Scientist: The target is the small t antigen of B-lymphotropic polyomavirus: MDQTLSKEERNELMDLLQITRAAWGNLSMMKKAYKNVSKLYHPDKGGDSAKMQRLNELFQRVQVTLMEIRSQCGSSSSQVAWFFWDENFRTLGAFLGEKFNEKIIGLYPTCTKFVRANCNCIVCLLKKQHAGTKKNLKKPCLVWGECWCYKCYLVWFGFPEDFTSFRYWTLLMANMDLSMLKLWTELGF

The starting minibinder is: QNNFPMTPEEIEAVSSQLTIIISRRVKRYAKFEGLSEEEFREMVIEEVKKRRPDFPLSKIEKLIDQV

Co-folded model of the target and the binder:
């Protein structure tokens, strides 16, 4: 018997947290929601104590499962992402919808070539994610195996940096799971 | 829902690249869990088919061998 939530229990947890079910796996968003709804459900403020008890049970099971994964596999983001891999494969393209072309790159080709600190396009967000991972692990991206920023994509597949490879990268991004890209906080669930 | 129509060549490229990406991710997971080669391959095939159901098994298996 494990602490893993069923699909129905995951949906119940997200409903109790009063955030979109698509935010499953966004720990920052789920933790903020937990704090907010705990105030709402607390019996001292006339809240529904049954909902508070159920929320605590489900949320604690998620936390226990994460501690078990981390104790066995370390704090690797790939193992945590595997735990939260949702069978509803909402892709970046489906998530952004009609805003995809606006959001994928702020200014071509400038965002592919230079650091743009104030740009929040997908190209720049993934570059920031790469830089953070490199600083933390102090190893090249080929060793991590988990970075799909445009430059890492070019290295992994052996493509030159030109518009053709950028076009193919864009199509790949549109069809890639949100969980694989790990952009939960930056995309504003 | 995907609002990005793709040519057959683009579909092939995206499907192949996703297979390679999934294979690398599953390989890291398989190392931590001690999965057999057969269990690793079965997991990759399952995950690719969930996302690209029309992508042929023979191409998936060939791409797994590159990882």
């Amino acid at each position: 018997m494990d602490q893993t939530l069923s699909k129905e229990e995951r949906n119940e947890l997200m409903d109790l947290l009063q955030i979109t079910r698509a935010a499953w796996g966004n720990l920052s968003m789920m933790k903020k929601a937990y704090k907010n709804v705990s105030k709402l459900y607390h019996p001292d403020k006339g809240g529904d104590s049954a909902k508070m008890q159920r929320l605590n049970e489900l949320f604690q099971r998620v936390q226990v499962t994460l501690m078990e994964i981390r104790s066995q596999c370390g704090s690797s983001s790939s193992q945590v992402a595997w735990f939260f891999w949702d069978e509803n494969f909402r892709t970046l393209g489906a998530f952004l919808g009609e805003k995809f072309n606006e959001k994928i790159i702020g200014l071509y080709p400038t965002c592919t070539k230079f650091v743009r600190a104030n740009c929040n396009c997908i190209v720049c967000l993934l570059k920031k994610q790469h830089a953070g991972t490199k600083k933390n692990l102090k190893k090249p991206c080929l060793v991590w195996g988990e970075c799909w920023c445009y430059k890492c994509y070019l290295v992994w597949f052996g493509f030159p940096e030109d518009f053709t490879s950028f076009r193919y990268w864009t199509l790949l991004m549109a069809n890639m799971d949100l969980s694989m890209l790990k952009l939960w906080t930056e995309l504003g669930f | 829902q995907n609002n990005f129509p793709m040519t057959p060549e683009e579909i092939e490229a995206v499907s192949s690249q996703l297979t390679i990406i999934i294979s690398r991710r599953v390989k890291r997971y398989a190392k931590f869990e001690g999965l057999s080669e057969e269990e690793f391959r079965e997991m990759v095939i399952e995950e690719v088919k969930k996302r690209r159901p029309d992508f042929p098994l023979s191409k998936i298996e060939k791409l797994i061998d590159q990882v």

Every structure and binding effect discussed here is inferred by computation, not observed.

Is predicted binding worse or better with the binder mutations Q17->L/R25->I/F32->R?

Colleague: Worse. In the binder's first helix, Q17 hydrogen-bonds to target Y153. Leucine cannot, and rests against target F157 and F159. Position 25 trades target M180 for W82, position 32 still has no steady contact, and the binder shifts. The lost hydrogen bond may matter, but the three effects can't be separated. The start remains the baseline.

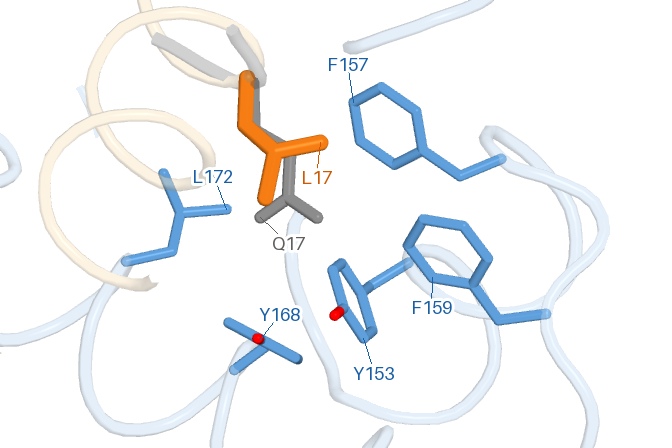
Q17->L beside target Y153, F157 and F159, with the old side chain gray, the new one orange and target residues blue. In every panel, a dashed line is a polar contact in that particular model; the description keeps to bonds found in a majority of the models.

Scientist: With E10->N/R28->E, is binding tightened or loosened?

Colleague: Greatly loosened, by the look of the prediction. In the baseline's first helix, E10 forms a salt bridge with target R167, while R28 hydrogen-bonds to the backbone of target W144 and lies against E146. This candidate has no reliable placement. Removing one charge pair and putting an acid near another acid could both contribute.

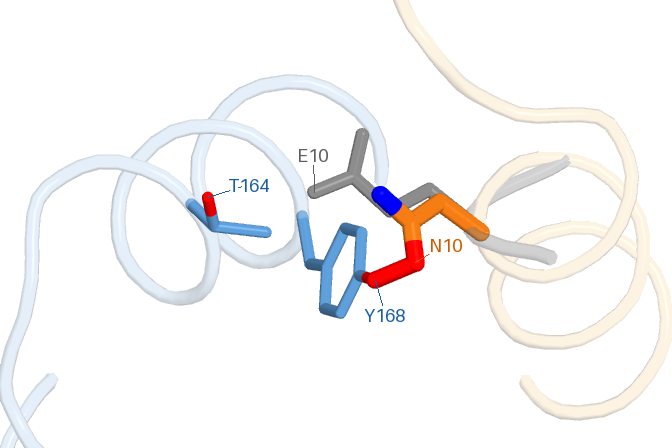
E10->N with target T164 and Y168, the old binder overlaid on the new pose.

Scientist: Can you tell me whether binding gets worse or better with R51->V?

Colleague: Far worse, the prediction says. R51, in the binder's second helix, forms a salt bridge with target D177. Valine is short and uncharged, and with it no convincing binding mode emerges, which suggests the arginine is an anchor.

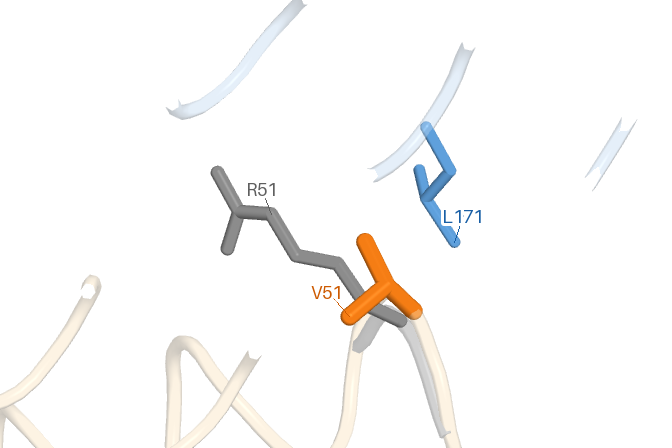
R51->V with target L171, the old binder overlaid on the new pose.

Scientist: Describe the predicted binding consequence of M6->T/R51->A.

Colleague: Decline. Binder loop position 6 still touches target L171 as threonine, but A51 loses the bridge to target D177. The binder shifts, its N3 gaining hydrogen bonds while its A13 leaves target Y168. The missing arginine is again a plausible cause.

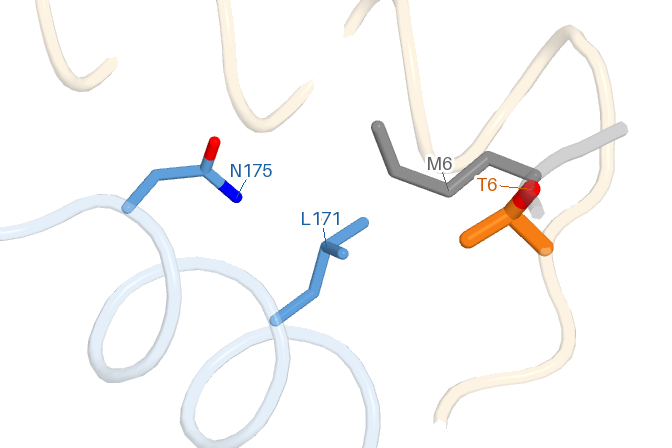
M6->T beside target L171 and N175.

Scientist: Pick the word for modelled binding with Q17->G: stronger or weaker?

Colleague: Much weaker. Glycine removes the side chain that meets target Y153 and F157, and the binder can no longer be placed with confidence. It probably leaves a gap at the interface, and its flexibility may also destabilize the helix.

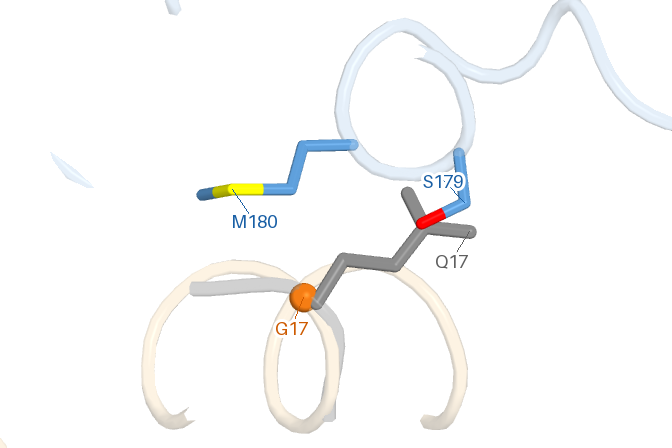
Q17->G with target S179 and M180, the old binder overlaid on the new pose.

Scientist: Is M43->L/E47->Q expected to keep, gain or lose binding?

Colleague: Likely to gain binding. Neither of these second-helix residues has a steady target contact beforehand. Afterwards L43 only grazes target N26, and Q47, now uncharged, still has no lasting partner. The contacts don't explain the gain. Both mutations enter the baseline.

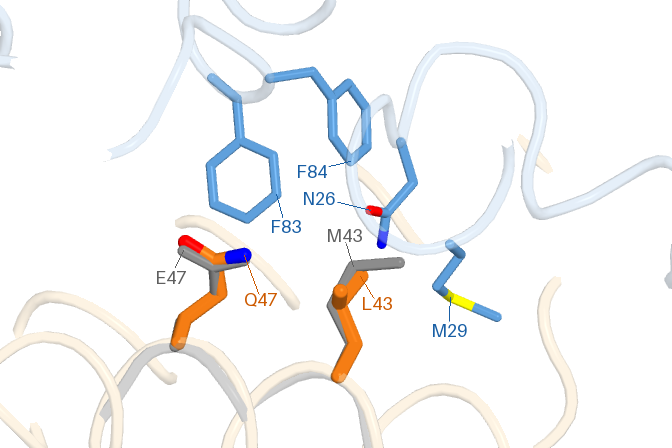
M43->L/E47->Q with target N26, M29, F83 and F84, the old binder overlaid on the new pose.

Scientist: Is predicted binding worse or better with Q17->M?

Colleague: Slightly better. The hydrogen bond to target Y153 goes, but methionine keeps target F157 and adds F159, Y168 and L172. Binder R25 also picks up target F83. A long, flexible, nonpolar chain seems to fit this largely aromatic patch well enough to offset the lost bond. M17 joins the baseline.

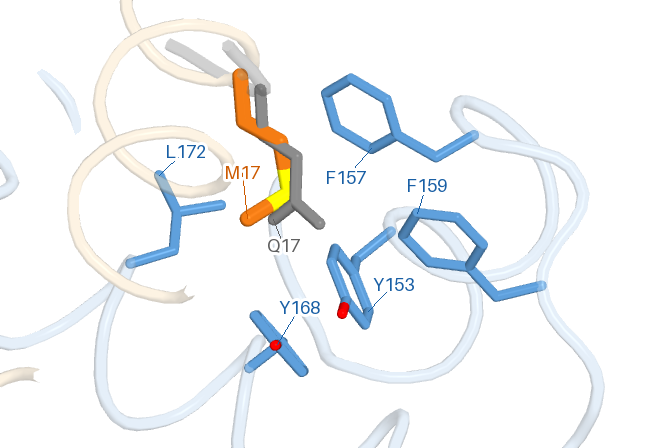
Q17->M among target Y153, F157, F159, Y168 and L172.

Scientist: With F32->E, is binding tightened or loosened?

Colleague: Sharply loosened, as modelled. Binder F32 has no steady target contact, yet the glutamate candidate finds no dependable pose, so no lost contact accounts for it. The phenylalanine might support the binder's own fold, or the added charge might be unwelcome.

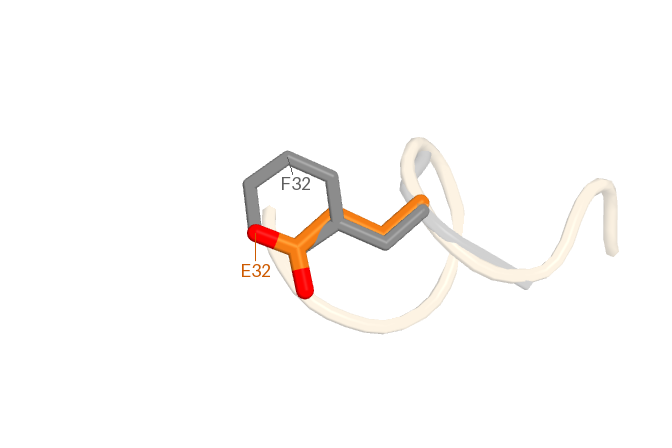
F32->E, the old binder overlaid on the new pose, with no target residue near enough to draw.

Scientist: Can you tell me whether predicted binding gets worse or better with A13->V/R25->F?

Colleague: Most likely neither. Both first-helix positions keep their target partners, Y168 for position 13, and F83 and M180 for position 25. The pose shifts, with binder F4 exchanging target A174 for N101 and R167. The extra hydrophobicity brings no apparent net benefit, and the baseline stays.

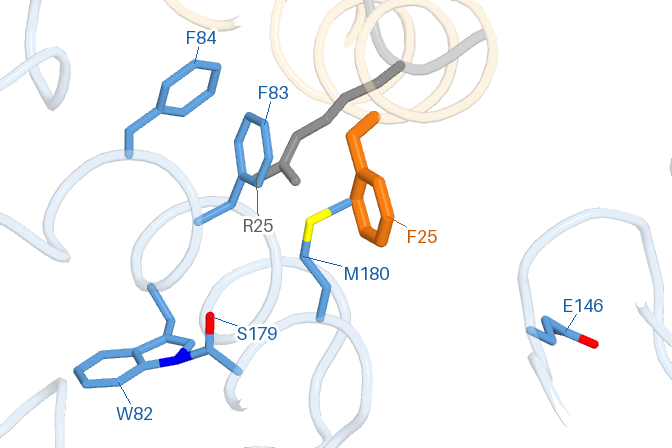
R25->F near target W82, F83, F84 and M180.

Scientist: Give me the computed binding consequence of R25->W/G34->I.

Colleague: Decline, and a large one. Binder R25 lies against target F83 and M180, while G34 sits in a loop without a steady target partner. With both replaced, the binding mode is uncertain. Tryptophan may be too bulky, or the loop may need backbone angles that glycine allows and isoleucine resists.

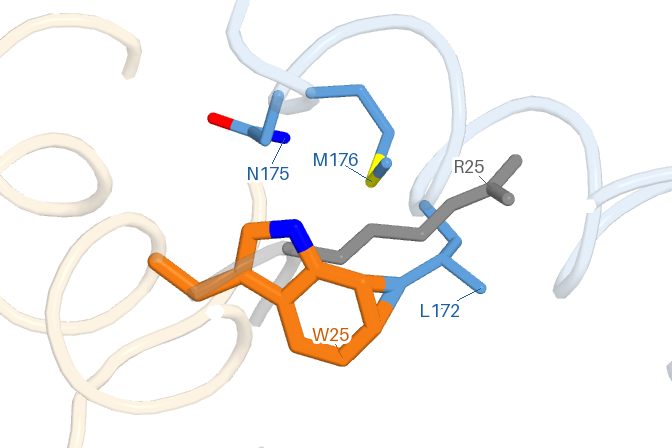
R25->W with target L172, N175 and M176, the old binder overlaid on the new pose.

Scientist: Which word fits predicted binding with F4->L/L18->W: stronger or weaker?

Colleague: Far weaker. Binder loop position 4 keeps target F100, L171 and A174. In the first helix, W18 keeps target L172, N175 and M176 and adds M180. But the binder moves, so its I21 loses target F157 and L172, and its V14 loses target N175. The big ring may wedge the helix away, though F4->L could share the blame.

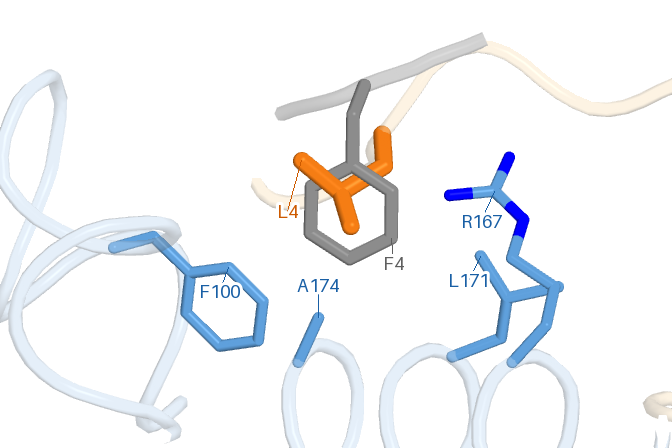
F4->L with target F100, L171 and A174, the old binder overlaid on the new pose.

Scientist: Should I expect M17->Q/F32->I/Q66->E to keep, gain or lose binding?

Colleague: It is expected to lose binding. Q17 recovers the hydrogen bond to target Y153 but gives up F159, Y168 and L172. I32 touches target Q79, and third-helix position 66 still has no steady contact. The pose shifts, and binder I20, R24 and R25 lose packing. That fits a preference for methionine at 17, without isolating it.

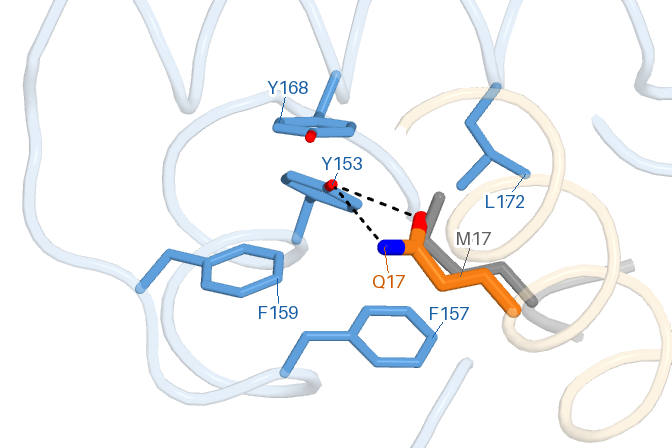
M17->Q among target Y153, F157, F159, Y168 and L172.

Scientist: Is modelled binding worse or better with R51->N?

Colleague: Worse. Arginine lies against target F89 and forms the salt bridge with D177. Asparagine hydrogen-bonds to target D177 and the N175 backbone instead, but the binder shifts and its E10 loses the bridge to target R167. Together with the valine and alanine candidates, this suggests the position needs reach and positive charge.

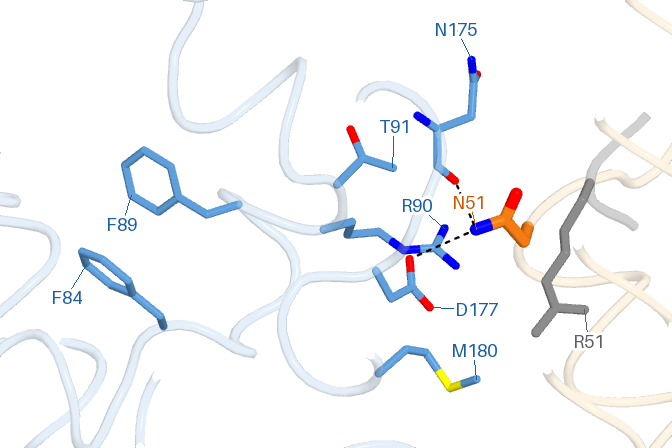
R51->N near target F89, N175 and D177.

Scientist: With R25->F/Y29->Q, is binding tightened or loosened?

Colleague: Seemingly neither, in the prediction. F25 keeps target M180 and exchanges F83 for A81, W85, E146 and W148. One helical turn along, position 29 also leaves target F83, hydrogen-bonding to W82 as glutamine. Binder M17 trades target F159 for Y153. Gains and losses may cancel, and the baseline is unchanged.

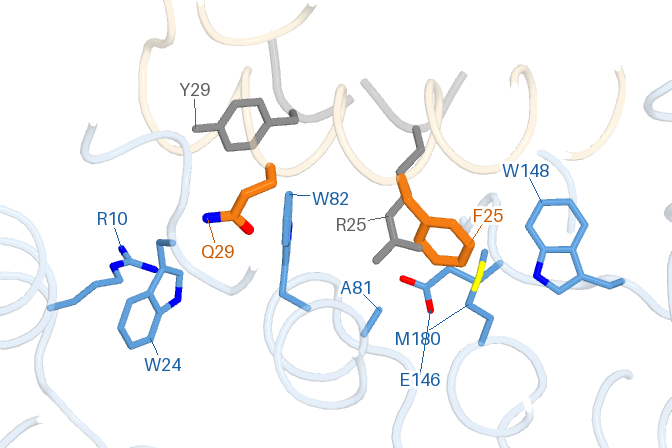
R25->F/Y29->Q near target A81, W82, E146, W148 and M180.

Scientist: Can you tell me whether predicted binding gets worse or better with I11->R/R25->F/V44->A?

Colleague: Better, most likely. F25 meets target F83 and M180, as arginine does, and binder I21 now reaches M180 too. Positions 11 and 44, in the binder's first and second helices, have no steady target contact before or after. The contacts explain little, and since the other F25 candidates come out level, phenylalanine alone can't take the credit. All three mutations are kept.

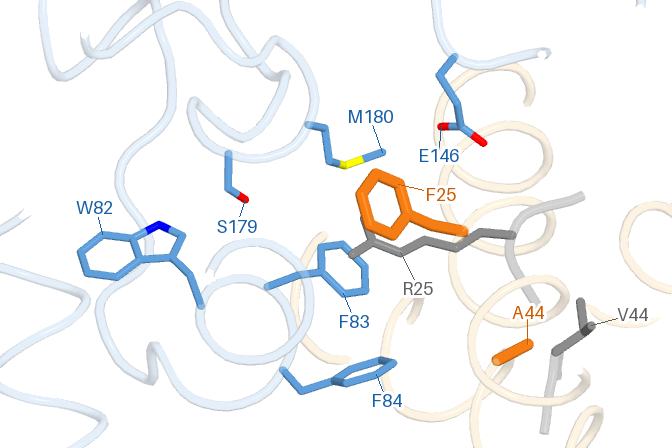
R25->F and V44->A, with target W82, F83, F84 and M180.

Scientist: Which design comes out best overall?

Colleague: The one carrying I11->R/Q17->M/R25->F/M43->L/V44->A/E47->Q. It is predicted to bind far better than the start, with a confidently modelled interface.

Its sequence is: QNNFPMTPEEREAVSSMLTIIISRFVKRYAKFEGLSEEEFRELAIEQVKKRRPDFPLSKIEKLIDQV

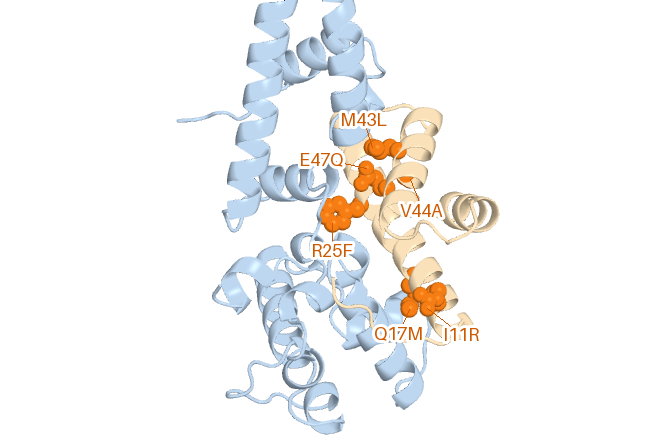
The whole final complex, with the target pale blue, the binder pale orange and side chains that differ from the start as orange spheres.

Scientist: What does this target want from a binder?

Colleague: The predictions favor a helix with a nonpolar face. Binder V14, M17, L18, I20 and I21 cover the target patch around F157, L171, L172 and M176, with methionine slightly preferred to glutamine at 17. Binder F4 and M6 extend that face to target F100 and L171. At the other end, binder I22, F25, V26 and Y29 meet target F83 and F84, and position 25 accepts arginine as well as phenylalanine.

They also favor complementary charges around that core. The best supported is binder R51 with target D177, and the final model also pairs binder E10, R28 and E33 with target R167, E146 and R10, respectively.

They argue against replacing binder R51, and against glycine at 17 or glutamate at 32. Tryptophan at 18 or 25 and changing the charges at 10 and 28 look risky too, though that evidence comes only from combined mutations. Binder positions with little target contact also deserve care, since changes there can move predicted binding in either direction.